# Designing a minibinder for FliT

The target is the flagellar protein FliT from Petrotogaceae.

Target sequence: MSEEKIEFLLSEIGNIENNLDNSLKNSDFEGFSKSLEERYLLLKQLEYYKTDPRVLEVVNSILKKDSARHDLIIDQINKLKVNQLQIQKSKKAMKNGYLKVEEGMRRHNINKSG

Starting minibinder: MKEKELTEEEKEKKKNIEFLFKLKKLLKNFFKNFMILKAIIKGIKGEDDDDVEKEYAKEYKDIVDDLADLISK

All structures and binding effects described here are computed, not measured.

1. What happens when the binder takes the swaps N33Q and I40A? Predicted affinity falls sharply, so the starting sequence remains the working design. In its first helix, N33 hydrogen-bonds to target R39 and the backbone of target L36, while I40 rests against target E47 and V59. The variant cannot be placed reliably on FliT. A longer amide may misalign those bonds, and alanine offers less nonpolar surface, but neither swap is tested alone.

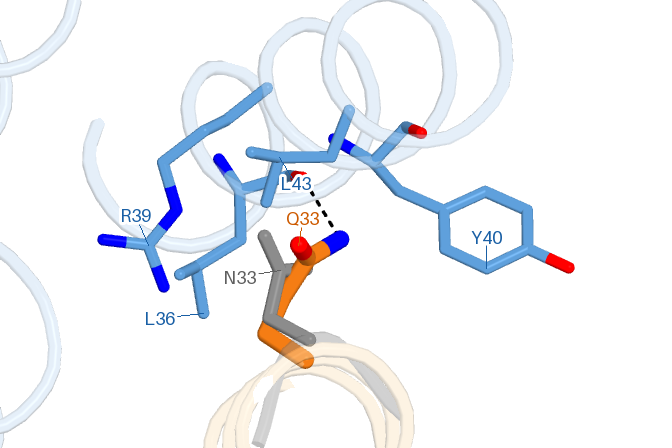
N33Q near target L36, R39, Y40 and L43, with the old side chain gray, the new one orange and target residues blue. Only one of the repeated predictions is pictured each time, with dashes for its possible hydrogen bonds; some don't hold up in repeat predictions, and the text doesn't count them.

2. How does the binder respond to N16R and I36V? It is predicted to bind about as well, and neither swap is kept. Position 16 only grazes target Q84 with either side chain. Valine at 36 retains isoleucine's contacts with target Y40, L43 and K44, so the smaller branched residue appears sufficient.

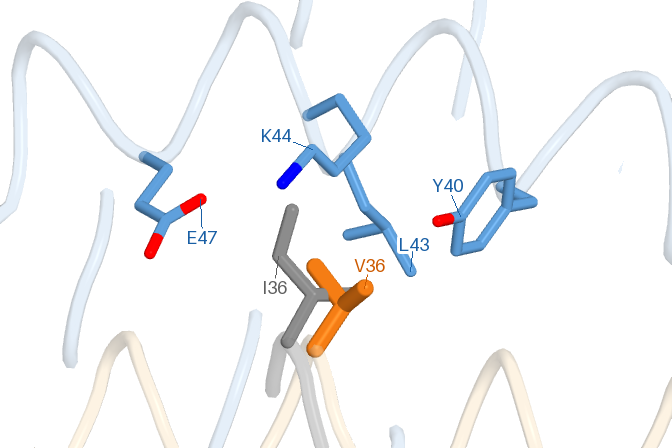
I36V with target Y40, L43, K44 and E47.

3. What if N16R is paired with L70I? The predicted effect is neutral, leaving the working design as it is. R16 now lies near target K91, a like charge. In the binder's second helix, I70 preserves leucine's contacts with target K81 and L85 and its backbone hydrogen bond to Q88, and also reaches Q84.

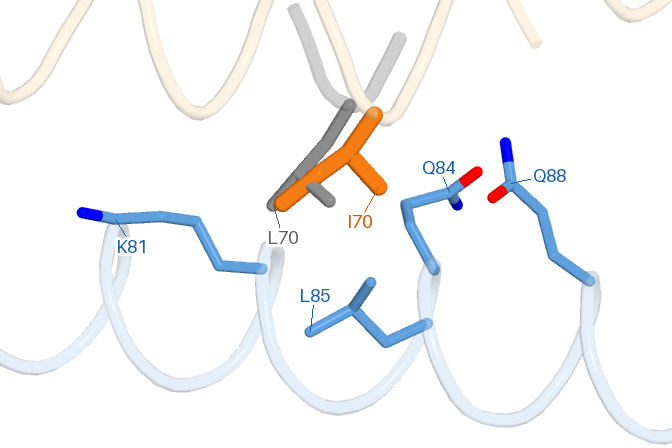
L70I with target K81, Q84, L85 and Q88.

4. What comes of F30Y with L70A? Predicted affinity holds steady, and both are set aside. Binder F30 nestles among target F32, L36, D66, R69 and H70. Tyrosine keeps D66 and H70 and hydrogen-bonds to the D66 backbone. A70 touches only target Q84, while binder E9 gains a salt bridge to target K91. The new contacts may offset the lost ones.

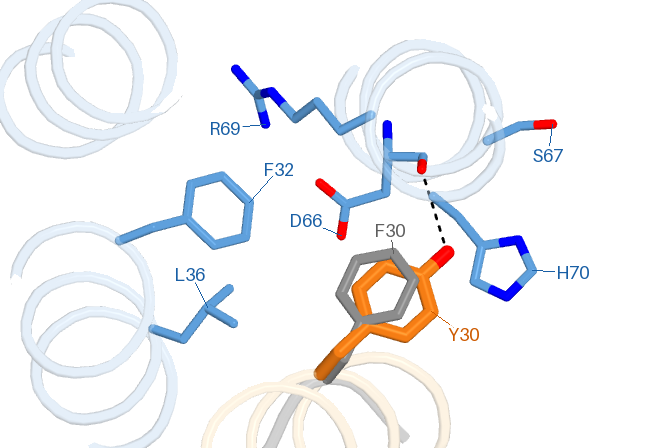
F30Y with target F32, L36, D66, S67, R69 and H70.

5. How do N16R, I36V and I41F fare together? Predicted binding is essentially unchanged, and none is retained. Positions 16 and 36 behave as in variant 2. Binder I41 meets target V59, N60 and L63, and phenylalanine keeps the latter two, suggesting that a ring fits here without adding much.

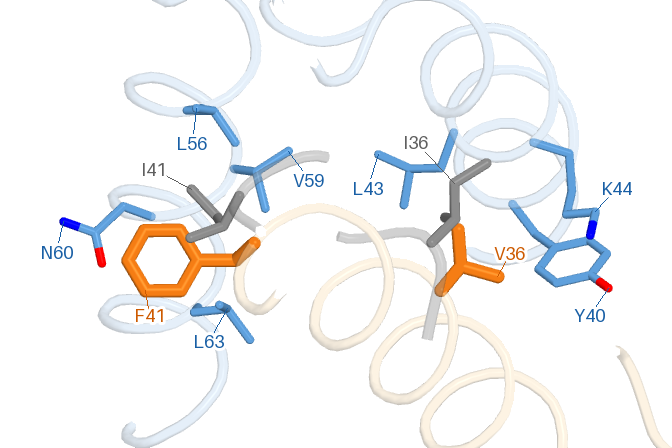
I41F and I36V with target Y40, L43, K44, L56, V59, N60 and L63.

6. What do K45P, E47D and I71F do? They leave predicted affinity about level and are not adopted. Binder positions 45 and 47, at the end of the first helix and in the following loop, have no lasting contact with FliT before or after. Position 71 leans on target Q84 either way, so the swaps change little that FliT touches.

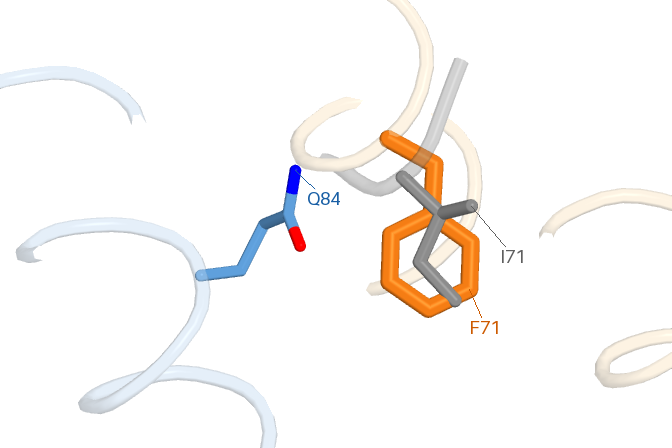
I71F beside target Q84.

7. What follows from F30N, L37I and I40Y? The variant is predicted to bind far worse and is dropped. No dependable complex emerges. Binder L37 had occupied a hydrophobic patch of target L43, V59, I62 and L63. Altering its branching, enlarging position 40 and replacing the F30 ring with a small polar group could each disturb the fit.

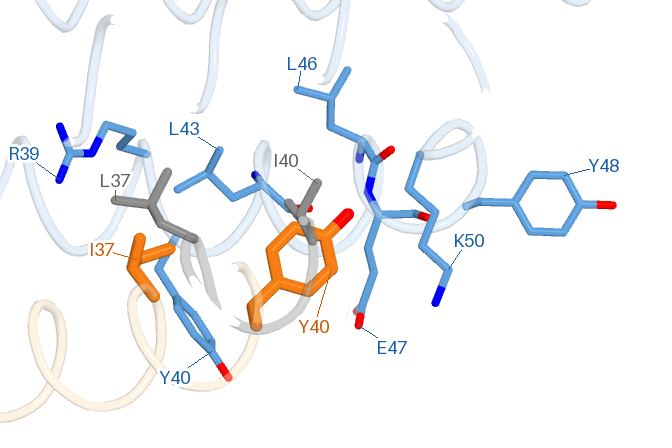
L37I and I40Y, with the variant laid onto the earlier design's pose, near target R39, Y40, L43, L46, E47, Y48 and K50.

8. Where do K32R, E47V and L70I lead? Predicted affinity stays much the same, as does the working design. Binder R32 lies against target Y40 as lysine did, and loop residue V47 only brushes that tyrosine. I70 again adds target Q84 to its neighbors, without evident benefit.

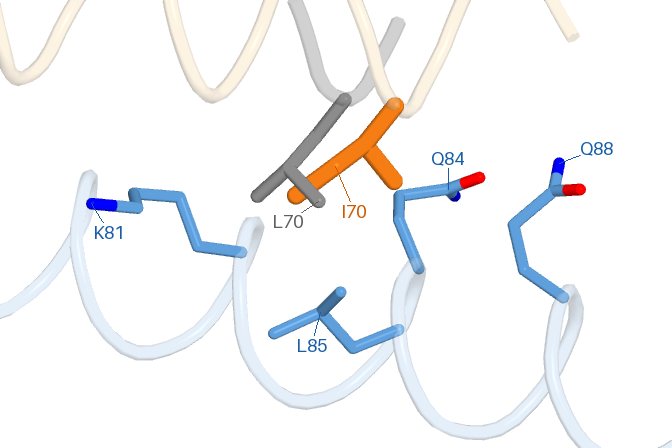
L70I beside target K81, Q84, L85 and Q88.

9. What is the effect of L26F, F30L and I36E? The predicted effect is negative, so the variant is discarded. Binder F26 keeps target F29, F32 and I73 but loses S33. L30 touches only target F32 and I73, and E36 retains only target Y40. The binder settles differently, losing its salt bridges from K22 and K25 to target E30 and E37. Reshaped hydrophobic packing and a charge beside target L43 are both plausible causes.

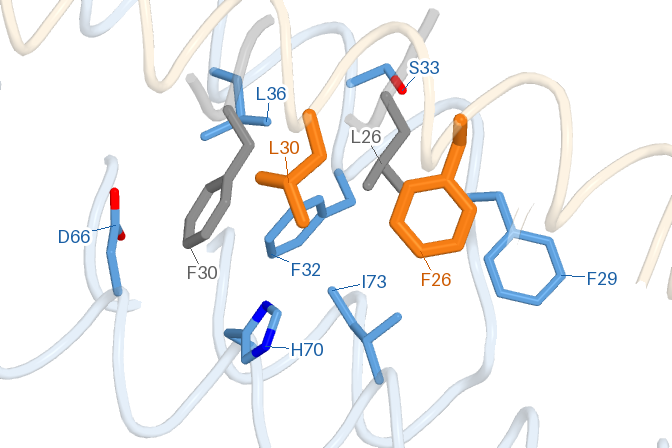
L26F and F30L with target F29, F32, S33, L36, D66, H70 and I73.

10. How does the binder take N16Q, A39K and I40D? Predicted affinity falls steeply, and none carries forward. The variant has no trustworthy placement on FliT. Binder N16 and A39 had only skimmed the target, whereas aspartate at 40 would put a negative charge beside target E47 and nonpolar V59. That makes I40D the likeliest cause, though it is not isolated.

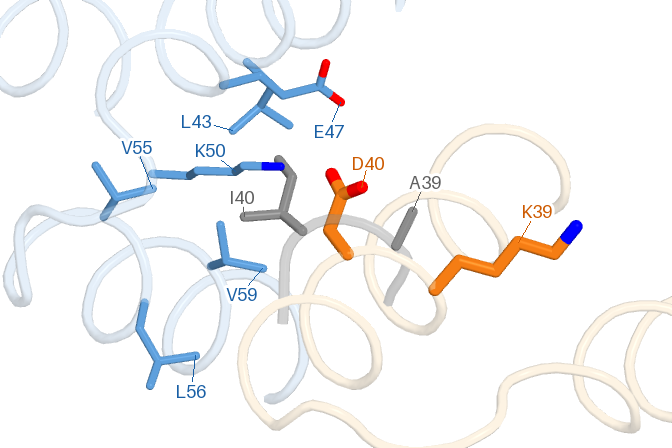
I40D and A39K with target L43, E47, K50, V55, L56 and V59.

11. What about K32R with I63V? No real change in binding is predicted, and the working design stands. Binder R32 still meets target Y40, and V63, in the second helix, still meets target I77. Both conservative swaps seem to do the original residue's job.

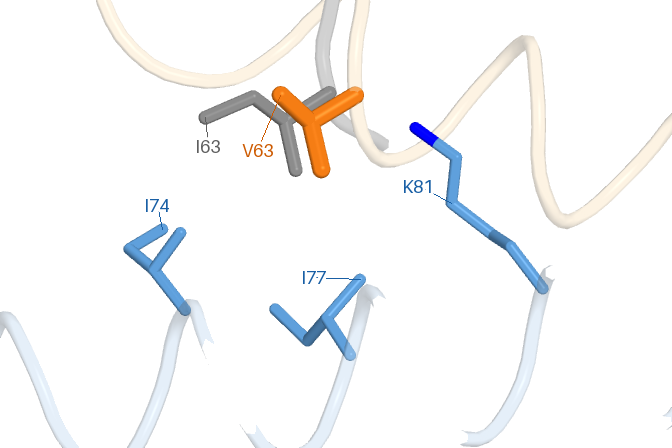
I63V with target I74, I77 and K81.

12. What results from N29R, F30M and I41P? The predicted effect is about nil, and the swaps are left behind. Binder N29 hydrogen-bonds to target S33 and E37. Arginine keeps the S33 bond and forms a salt bridge to E37, while binder K25 loses its own. M30 lies among target F32, L36, H70 and I73, apparently a workable substitute for the ring. P41 retains only target V59.

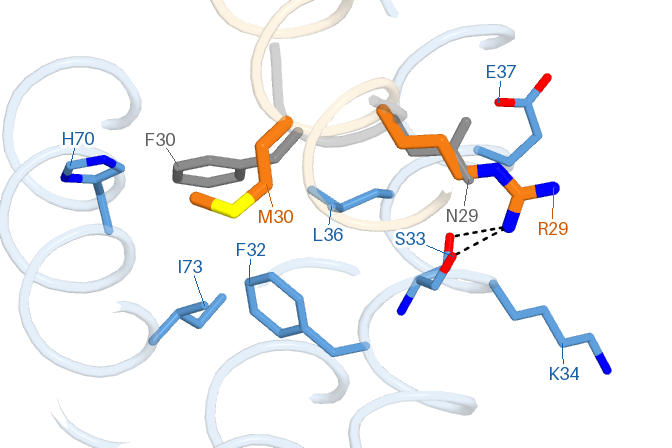
F30M and N29R with target F32, S33, K34, L36, E37, H70 and I73.

13. How do N33S, F34Q and K73N play out? Predicted affinity rises, and this variant becomes the working design. Binder S33 keeps the hydrogen bond to target R39 while giving up L36 and Y40. Q34 trades phenylalanine's contact with target L63 for a hydrogen bond to target D66, and N73 settles against target Q88. Elsewhere, binder N16 now bonds to target Q84 and joins binder L20 against target L80. Better polar pairing may explain the gain, but no single swap can be credited.

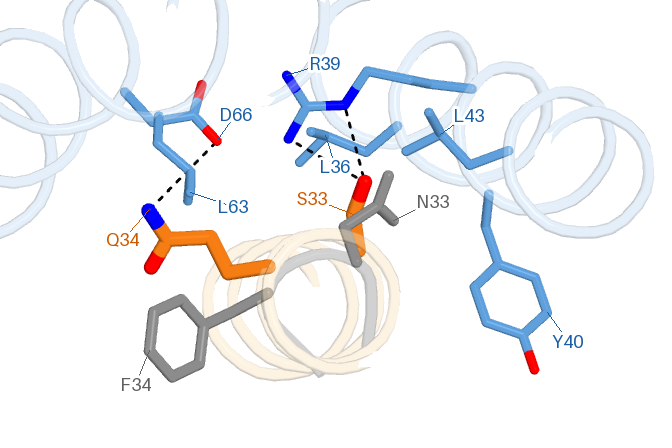
N33S and F34Q with target L36, R39, Y40, L43, L63 and D66.

14. What do I36Q and I40K do to this working design? It is predicted to bind far worse with them, so both are rejected. Binder Q36 keeps target Y40 but loses L43 and K44. K40 forms a salt bridge to target E47 but leaves V59. A matched charge apparently cannot make up for the nonpolar contact lost across these two positions.

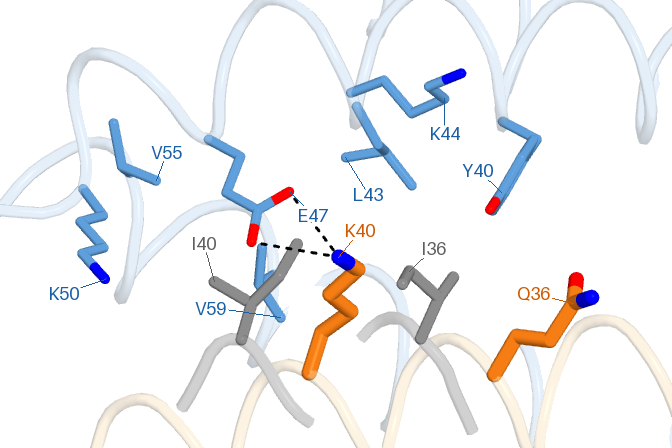
I40K and I36Q with target Y40, L43, K44, E47, K50, V55 and V59.

15. What happens with F19R and L70I? The variant is predicted to bind better and takes over as the working design. Binder F19 had come to only graze target L80, whereas R19 rests against it, probably through its long carbon chain. I70 adds target L85 to its contacts, and binder N16 gains a hydrogen bond to the L80 backbone. Earlier variants with L70I were neutral, which hints at R19, but their other residues differed.

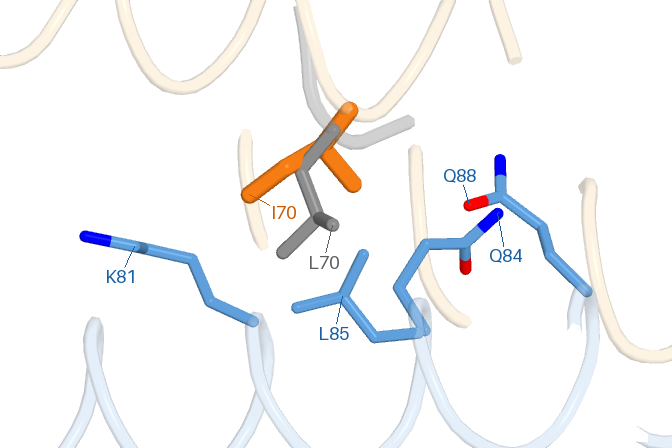
L70I among target K81, Q84, L85 and Q88.

16. How do N16R and I41F fare now? Predicted affinity falls, and the working design stays. Binder R16 keeps the hydrogen bond to target Q84 but loses the one to the L80 backbone. F41 exchanges target V59 for L56, N60 and L63. Both swaps were tolerated in variant 5, when N16 had no such bonds, so the cost may come from disturbing its newer role.

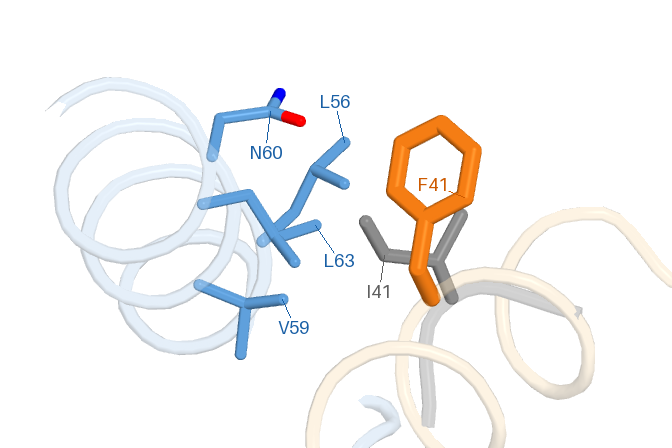
I41F with target L56, V59, N60 and L63.

17. What comes of N29V with F30K? The predicted effect is strongly negative, and neither is kept. Binder V29 touches target S33 and L36 but cannot make asparagine's hydrogen bonds to S33 and E37. K30 bonds to target H70 but loses D66, R69 and I73. Lost polar pairing and a charge in a partly hydrophobic site could both contribute.

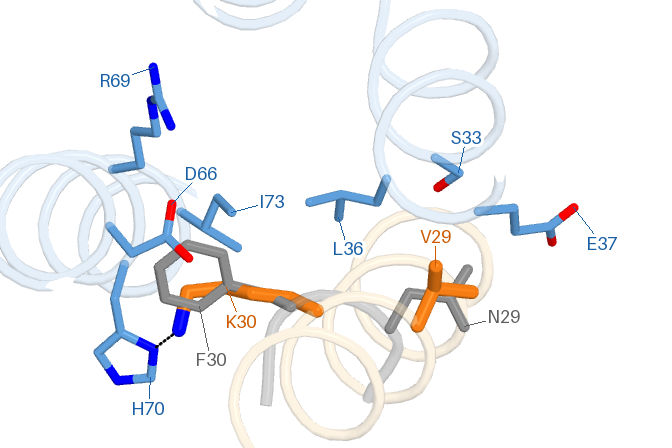
F30K and N29V with target S33, L36, E37, D66, R69, H70 and I73.

18. What do L26V, I36V and I41F bring? Predicted affinity hardly moves, so none is taken up. Binder V26 keeps target F29, F32 and I73, losing only S33, and V36 preserves isoleucine's contacts. F41 meets target L56 and L63. Its tolerance here points further toward N16R as the cause of variant 16's decline.

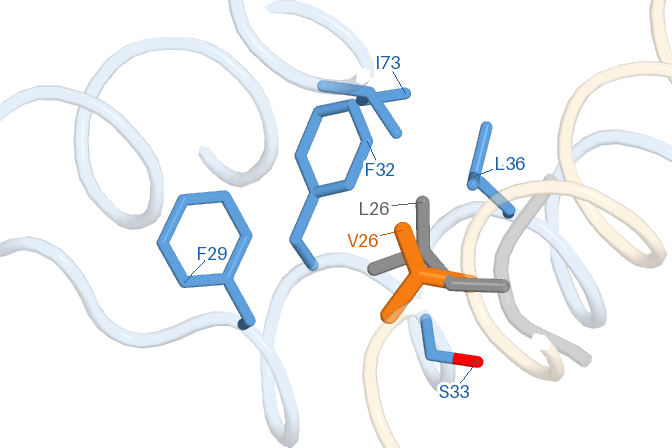
L26V with target F29, F32, S33, L36 and I73.

The best design overall is variant 15, which carries F19R, N33S, F34Q, L70I and K73N. It is predicted to bind far better than the start, with a confidently modelled interface.

Final minibinder: MKEKELTEEEKEKKKNIERLFKLKKLLKNFFKSQMILKAIIKGIKGEDDDDVEKEYAKEYKDIVDDLADIISN

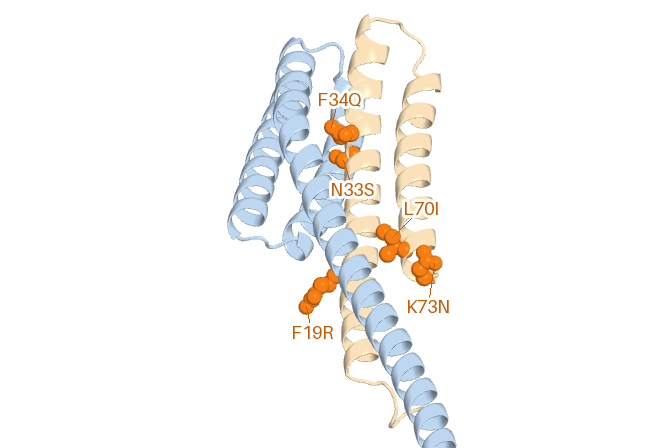
The final complex, with the target pale blue, the binder pale orange and the side chains that differ from the start shown as orange spheres.

What does FliT want from a binder? The predictions favor a hydrophobic stripe along the first helix: binder L23 and L26 against target F29 and its neighbors, F30 between target L36 and H70, and I36, L37 and I40 over target Y40, L43 and V59. Valine is tolerated at 26 and 36, tyrosine or methionine at 30, and varied shapes at 41.

Around that stripe, they favor polar partners: binder N16 for target Q84 and the L80 backbone, asparagine or arginine at 29 for target S33 and E37, and serine at 33 for target R39. The best design also sets Q34 against target D66 and R19 against target L80. On the second helix, binder D66 pairs with target K81, and I70 covers target K81, Q84 and L85.

The predictions argue against asparagine or lysine at binder position 30, polar or charged residues at 36, and replacing N16 once its hydrogen bonds have formed. Above all, they favor keeping I40, since every variant that replaced it is predicted to bind far worse. Because the swaps came in groups, each of these preferences is an inference.